# Fitting a helical minibinder to a ParB-like domain

A protein surface that mixes oily side chains with exposed backbone and charged groups poses an awkward chemical problem. A binder has to cover the oily parts while compensating any polar group that it cuts off from water. The target here was such a surface, on a ParB-like nuclease domain protein from Escherichia coli, and the starting design was a 94-residue minibinder that faced it with two helices.

Target sequence: MKKQDFKVLKTKDLYPFPDNPFHVAEDETLSELAESIKEFGIVTPIITRPKEDGNGYEVIAGQRRVRASELAGINTVPALSCP

Starting design: SREELRRRLAELQQQLLQLMQEFEEVGDRIQRRNQKMLRAIKRAIEAGADDEEVARLIRKFEESLRESEEIIEAYIARVDAIFQQIAQVEQALQ

Predicted starting complex, target first:
């Protein structure tokens, strides 16, 4: 298995994975996550894949963390990239 | 046949989406566990715990991070394998 590249990505460059039916519930657990992210940041990097057109990244895992970061007013997230 | 290839593609796409859904929950649990450990370290420092107690908590947190990295790496390998199979089927369908 190849080592994955670690990056800090801007949330504006993140896109949902096509046809993924998963939706982030806007509930109190999301609000609690946002408060924790404000205090500690994201400890567990999200997982992304570069978009085919080269303009941004599709989120493979970590949609809740991205949404929580936006609620916390944090515009960057740590990410690992699938090849 | 093209029908068999399309059926295989749909199966792979479903496997990928299922894996992504399962790992979203795993990633949430890992994040919450590591946050709890960081909070425990912060509380210990604020309470004036001695250096030995803080060091013990930090070592537990570091062990949790190593475990998290192994889990994430295993997930990435599984996703990458599915993407490679999808690419092969898509190429054959051209």
């Amino acid at each position: 298995m190849k080592k994955q590249d670690f990056k800090v990505l801007k949330t504006k460059d993140l896109y949902p994975f096509p046809d993924n039916p998963f939706h982030v519930a806007e509930d109190e657990t999301l609000s609690e996550l946002a408060e924790s992210i404000k205090e500690f940041g994201i400890v567990t990097p999200i997982i992304t894949r570069p978009k085919e057109d080269g303009n941004g990244y599709e989120v493979i895992a970590g949609q809740r963390r991205v949404r929580a970061s936006e609620l916390a007013g944090i515009n960057t997230v740590p990410a690992l990239s699938c090849p | 046949s093209r029908e068999e290839l399309r059926r295989r593609l749909a199966e792979l796409q479903q496997q990928l989406l299922q894996l992504m859904q399962e790992f979203e929950e795993v990633g949430d649990r890992i994040q919450r566990r590591n946050q709890k450990m960081l909070r425990a370290i912060k509380r210990a420092i604020e309470a004036g715990a001695d250096d030995e107690e803080v060091a013990r908590l930090i070592r537990k947190f570091e062990e949790s991070l190593r475990e998290s990295e192994e889990i994430i790496e295993a997930y990435i390998a599984r996703v990458d394998a599915i993407f490679q199979q999808i690419a092969q089927v898509e190429q054959a369908l051209q």

All structures and binding outcomes below came from computer prediction, and none was measured in an experiment. At each step, a script made mutations in the best binder so far, the working design, and the result was compared with it.

## Aromatic side chains and the Val43 loop

The first step paired F61V with F83T, and the predicted grip on the target loosened. The binder's Phe61 had rested on the target's Val43, with which valine kept no lasting contact. The binder's Phe83 had lain against the target's Phe17, Arg49 and Ile60, whereas threonine only grazed Arg49. Lost hydrophobic coverage was a plausible cause, though it could not be assigned to either position, and both phenylalanines stayed.

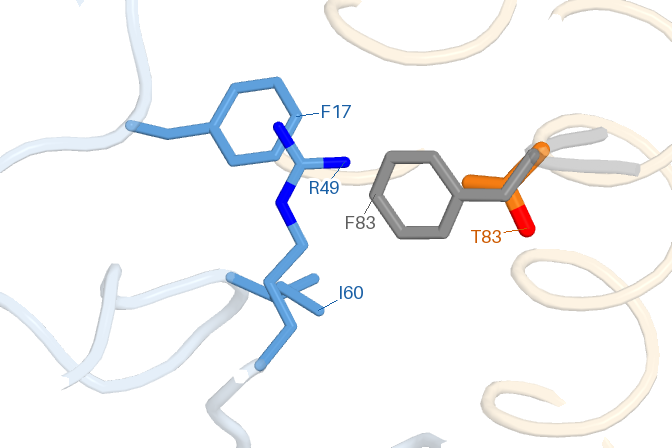
F83T beside the target's Phe17, Arg49 and Ile60, with the old side chain in gray, the new one in orange and target residues in blue. In every panel, a dashed line is a polar contact in that particular model; only those that persist from model to model count as bonds in the text.

Following Q31E, the binder was predicted to bind more tightly. Its Gln31 had hydrogen bonded to the backbone of the target's Val43 and Thr44 and touched Arg65. Glutamate kept these interactions and also reached the target's Ile42, while the binder's Asn34 gained a hydrogen bond to Thr44. A carboxylate is a strong acceptor for backbone NH groups, and the nearby arginine may have made its charge welcome. Q31E entered the working design.

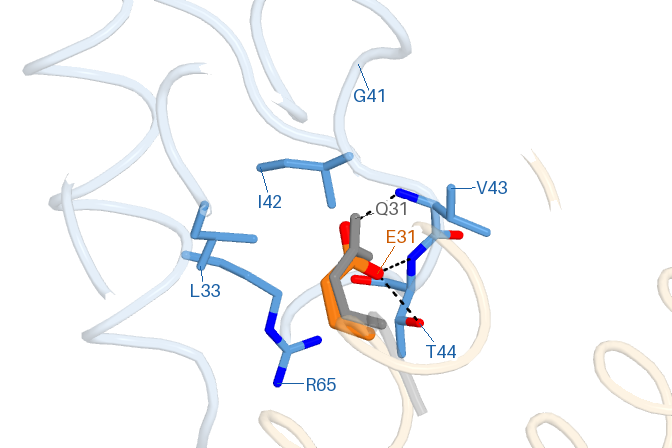
Q31E among the target's Leu33, Gly41, Ile42, Val43, Thr44 and Arg65.

With L16Y and E73Q together, modelled engagement was impaired. Tyrosine kept the old leucine's contact with the target's Phe17 and added a hydrogen bond to the backbone of Ile60. Glutamine hydrogen bonded to the target's Gln4, which glutamate had only brushed. However, the binder's Leu17 and Met20 both lost touch with the target's Phe17. The bulkier tyrosine may have disturbed its neighbors at a cost that the new bonds did not repay, and the pair was dropped.

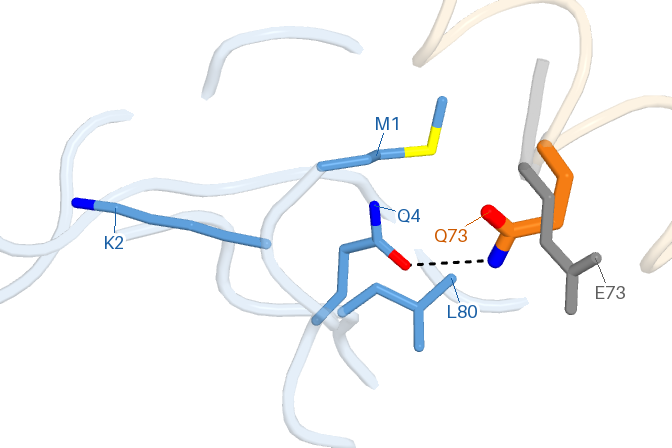
E73Q near the target's Met1, Lys2, Gln4 and Leu80.

## Around the target's Arg65 and Ile47

The combination of G27T and Y75F favored binding in the prediction. The binder's Gly27 had only skimmed the target's Arg65, and threonine formed a hydrogen bond with it. Tyr75 had touched the target's Ile47, Ile60 and Ala61 in the starting design, but by now had no persistent contact, and neither did phenylalanine. The new bond was the more visible explanation, although neither mutation was tested alone. Both were carried forward, even though the binder's Phe61 lost its contact with the target's Val43.

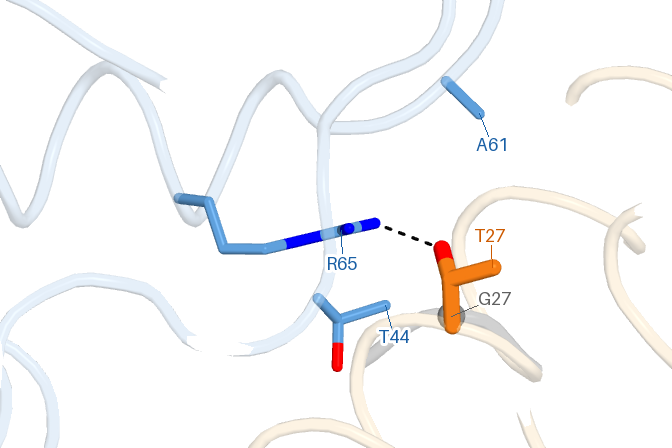
G27T with the target's Thr44, Ala61 and Arg65.

The computed effect of D28G with Q35H was neutral. Glycine gave up the salt bridge between the binder's Asp28 and the target's Arg64. Histidine lost the glutamine's hydrogen bond to the target's Ser36, kept the one to the Gly41 backbone, and leaned against Ile37 and Phe40. Either the salt bridge mattered little or the added packing made up for it, and the working design stayed as it was.

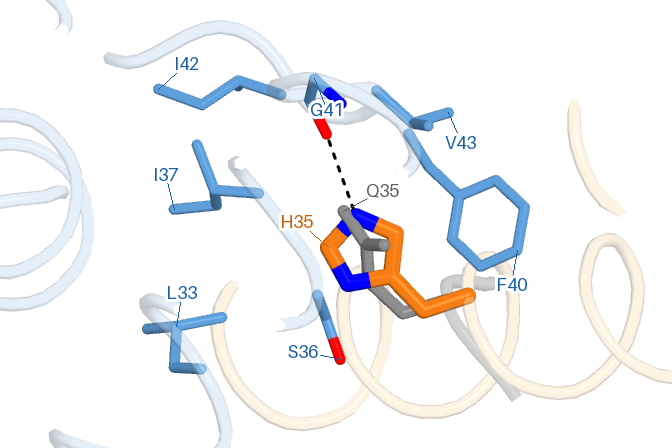
Q35H beside the target's Leu33, Ser36, Ile37, Phe40 and the Gly41 to Val43 loop.

When L19V and F23A were made, predicted affinity climbed. Neither leucine nor valine at binder position 19 held on to the target. The binder's Phe23 had sat against the target's Ile47, Ile60 and Ala61, while alanine scarcely reached Ala61. Elsewhere, the binder's Met20 and Gln21 gained contacts with the target's Asn20 and Phe22, respectively, and Asn34 recovered a hydrogen bond to the target's Thr44 that had lapsed. Perhaps removing the ring let the helix settle better, though the valine may have contributed. Both mutations were kept.

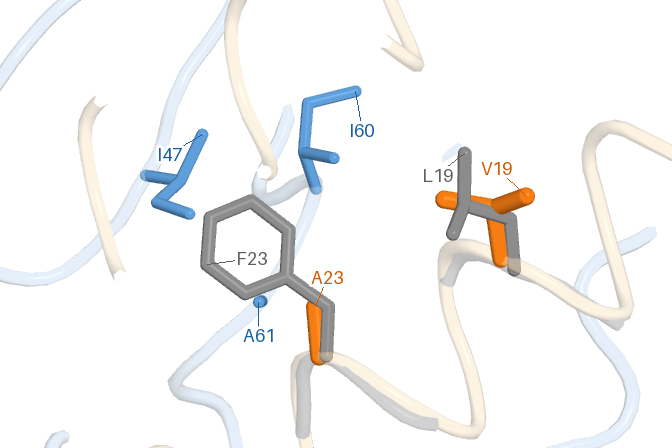
F23A and L19V with the target's Ile47, Ile60 and Ala61.

## The rim of the interface

The predicted grip of the L17N variant neither tightened nor loosened. The binder's leucine had touched the target's Asn20 and Pro21, and asparagine retained only Pro21. This position did not appear to need a hydrophobic side chain, but the mutation offered no gain and was left behind.

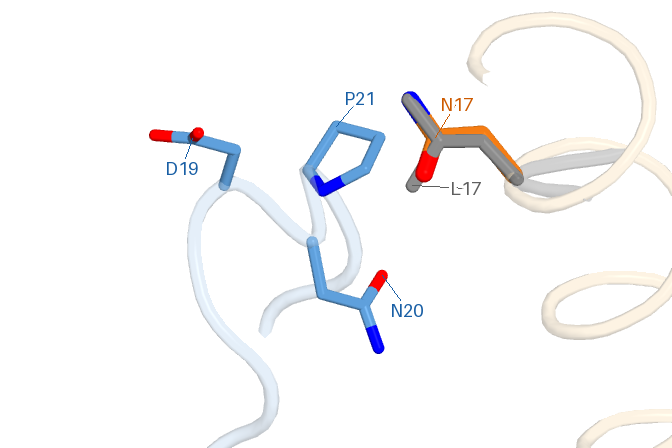
L17N next to the target's Asp19, Asn20 and Pro21.

After E73D and D80W, the binder was expected to bind about as tightly as the working design. The shorter acid at position 73 withdrew almost entirely from the target's Gln4, and tryptophan touched the target's Pro83 just as aspartate had. The large ring found no additional partner, and the pair was not retained.

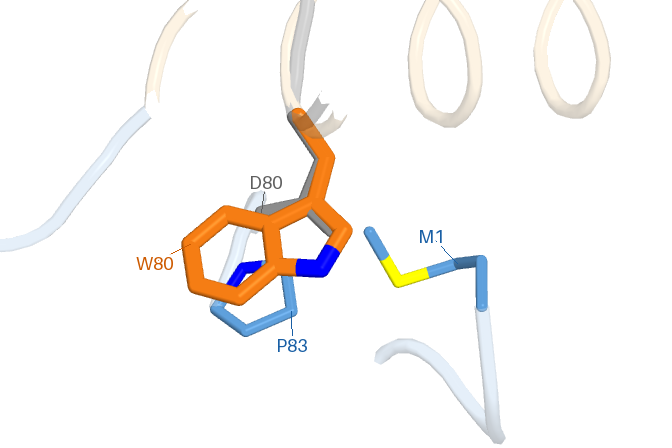
D80W near the target's Met1 and Pro83.

With F75Y and A77Q, engagement was predicted to be preserved. Tyrosine, like phenylalanine, made only glancing contact with the target's Ile47, while glutamine reached the target's Met1, which alanine had not. Neither was adopted. That the hydroxyl could return without apparent cost hinted that Thr27 had supplied the earlier gain, although the accompanying glutamine left this uncertain.

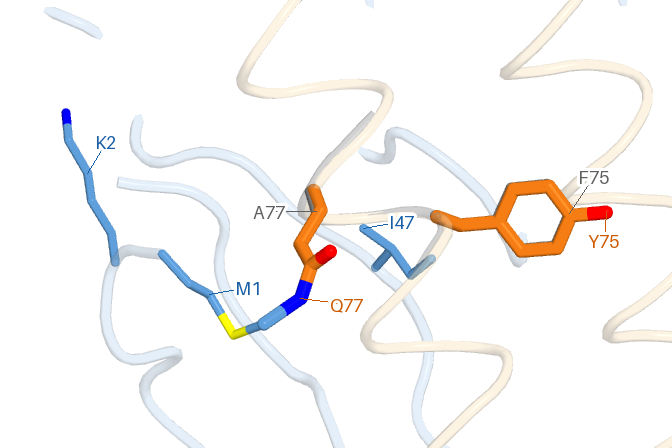
A77Q and F75Y with the target's Met1, Lys2 and Ile47.

## The target's arginines and the loop backbone

Together, D28E and F83Q had a neutral influence on modelled binding. Glutamate preserved the salt bridge to the target's Arg64 and also touched Leu33. Glutamine exchanged the phenylalanine's packing against the target's Phe17, Arg49 and Ile60 for a hydrogen bond to Arg49. The ring was therefore replaceable in this pairing, possibly because glutamine could make a polar bond where the shorter threonine had not. The working design was unchanged.

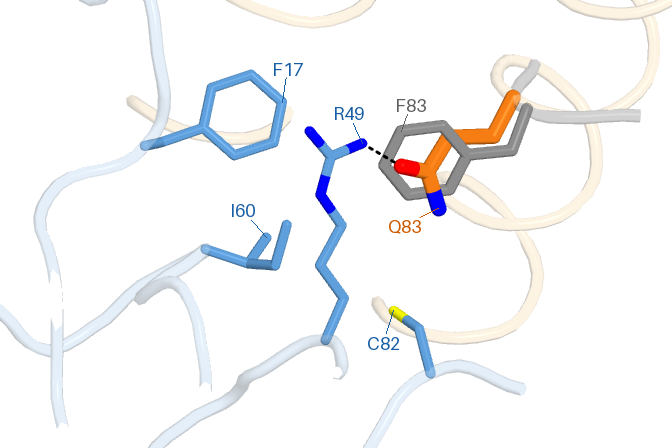
F83Q among the target's Phe17, Arg49, Ile60 and Cys82.

The effect of E31L on predicted binding was a large reduction. Leucine still touched the target's Thr44 and Arg65 and picked up Leu33, but the glutamate's hydrogen bonds to Val43 and Thr44 were gone. The binder's Asn34 and Phe61 also came away from the target's Val43. With glutamate ahead of glutamine and leucine far behind, the likely lesson was that this loop needed a hydrogen bond acceptor, which hydrocarbon could not supply. Glu31 stayed.

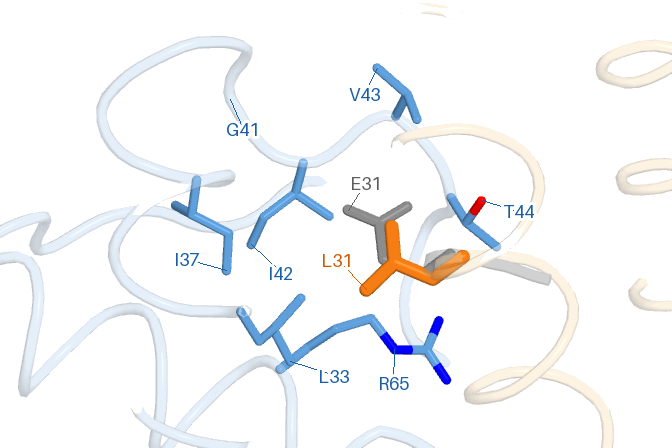
E31L facing the target's Leu33, Ile37, Arg65 and the Gly41 to Thr44 loop.

## The binder's outer surface and the target's Glu39

Where D51E was made, computed affinity was preserved. Neither acid made lasting contact with the target, so lengthening this binder side chain had nothing obvious to act on. It was not taken up.

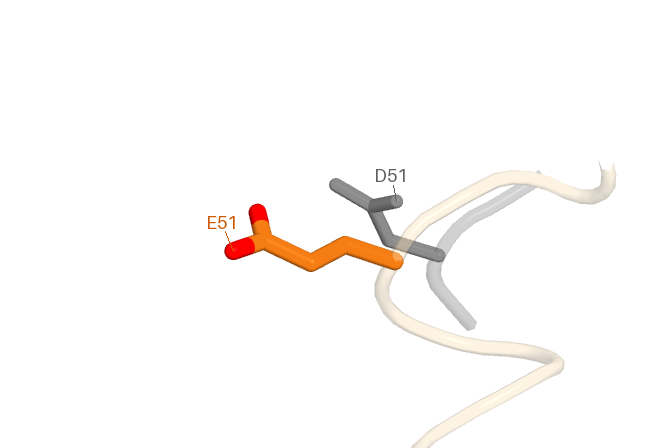
D51E, with no target residue close enough to be drawn.

The predicted grip of the variant carrying A23K and K42N loosened sharply. Lysine at binder position 23 only brushed the target's Ile47 and Ala61, bringing a charge to a hydrophobic spot without gaining a partner for it. The binder's Lys42 had formed a salt bridge with the target's Glu39 and lain across Phe40, whereas asparagine managed just a hydrogen bond to Glu39. Either change could have been costly, and both were discarded.

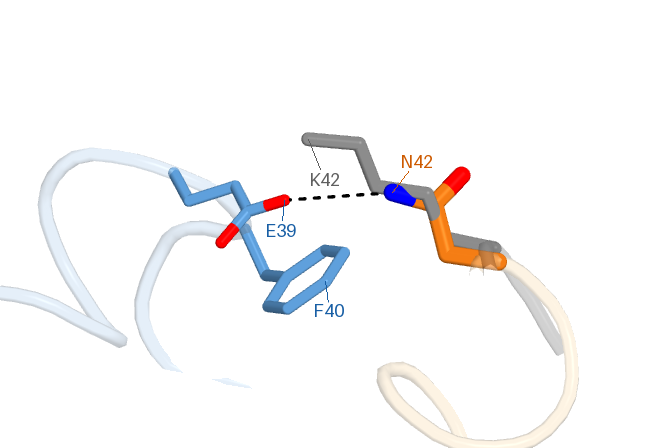
K42N beside the target's Glu39 and Phe40.

## Hydrophobic contacts near Thr44, Phe17 and Phe40

Following I30V, the binder was predicted to hold the target about as tightly as before. Valine nearly lost the isoleucine's contact with the target's Thr44, while the binder's Ile72 gained one with the target's Pro45. The missing carbon seemed to matter little, and Ile30 remained.

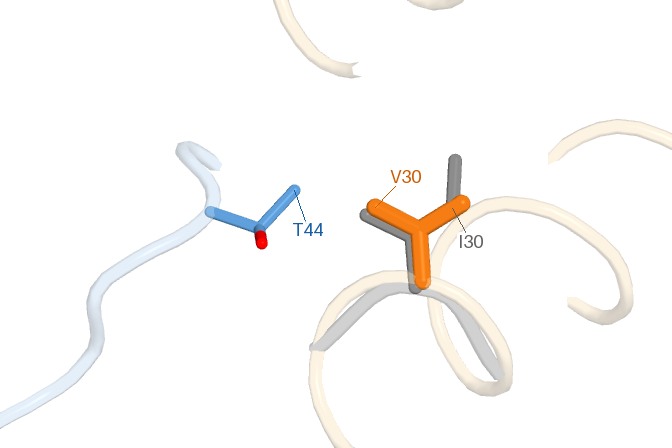
I30V next to the target's Thr44.

When the binder took on M20E and F61L, its modelled engagement was impaired. Methionine had nestled against the target's Phe17, Asn20 and Ile60, while glutamate touched Phe17 and Phe22 and let go of the other two. Leucine failed to keep the phenylalanine's contact with the target's Val43. A charge among nonpolar side chains was one plausible cause and the smaller residue at position 61 another. The pair was rejected.

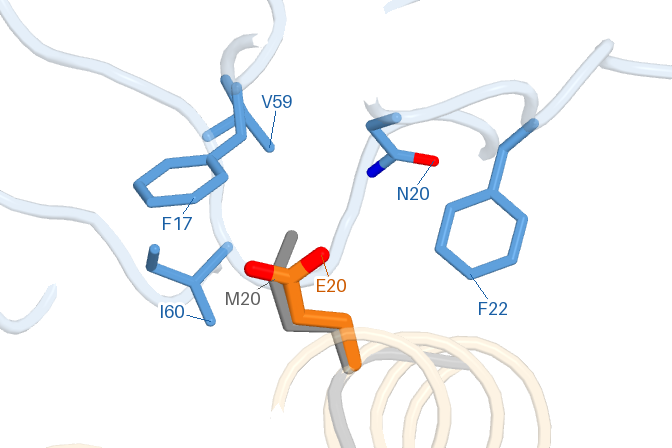
M20E with the target's Phe17, Asn20, Phe22, Val59 and Ile60.

L65A had no clear influence on predicted binding. The binder's leucine had only grazed the target's Val43, so alanine gave up very little in losing that contact. The working design kept its leucine.

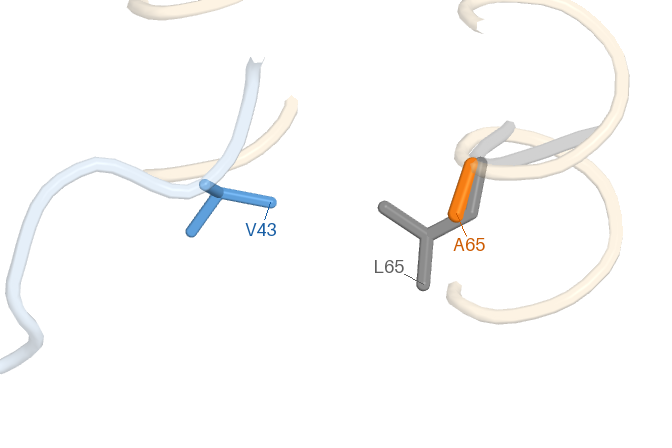
L65A near the target's Val43.

The computed effect of Q35L was neutral. Leucine lost the glutamine's hydrogen bonds to the target's Ser36 and the Gly41 backbone, but still rested against Ser36 and Phe40. As with histidine, packing appeared to be enough here, in contrast to binder position 31. The mutation was not kept.

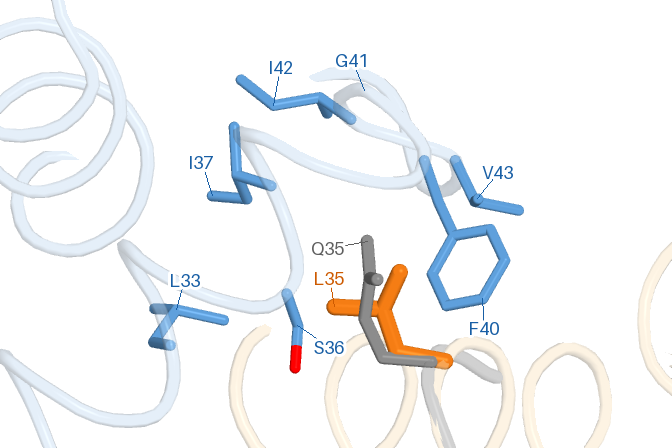
Q35L beside the target's Leu33, Ser36, Ile37, Phe40 and the Gly41 to Val43 loop.

## What this target wants

The best design overall carried L19V, F23A, G27T, Q31E and Y75F. It was predicted to bind far better than the starting design, with a confidently modelled interface.

Final design: SREELRRRLAELQQQLLQVMQEAEEVTDRIERRNQKMLRAIKRAIEAGADDEEVARLIRKFEESLRESEEIIEAFIARVDAIFQQIAQVEQALQ

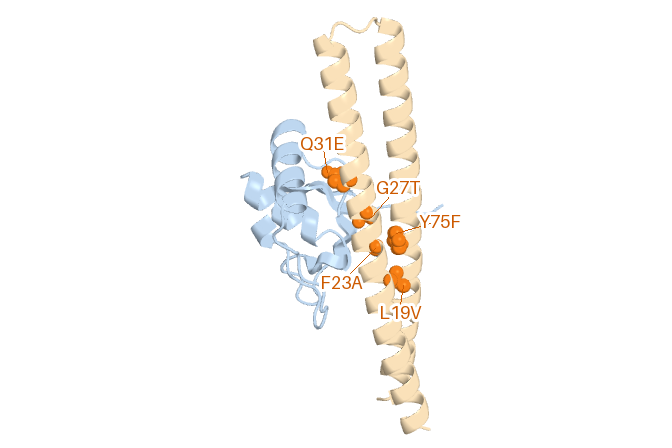
The whole final complex, with the target in pale blue, the binder in pale orange and the side chains that differ from the start as orange spheres.

Above all, the predictions favored a hydrogen bond acceptor at binder position 31, best supplied by glutamate, facing the backbone of the target's Val43 and Thr44. The binder's Glu24 similarly bonded to the target backbone from Gly62 to Arg64, though it was never varied. On evidence from paired mutations, they also favored threonine at binder position 27, bonded to the target's Arg65, and a small side chain at 23.

Around this polar center, the favored design placed Met20 against the target's Phe17 and Ile60, Phe61 against Val43, and Lys42 against Glu39 and Phe40. Each of these three binder residues was replaced only in pairs that weakened predicted binding, so keeping them was the cautious choice. Its Ile72, Ile76 and Val79 gave untested hydrophobic cover to the target's Ile47, Ile60 and Cys82. Binder positions 17, 30, 35, 51 and 65 tolerated the substitutions tried, as did 28, 75, 77 and 80 within pairs.

The clearest thing to avoid was a hydrophobic side chain such as leucine at binder position 31. With less certainty, the predictions also argued against charges at 20 and 23, a bulky ring at 16, and shrinking the aromatic side chains at 61 and 83 together.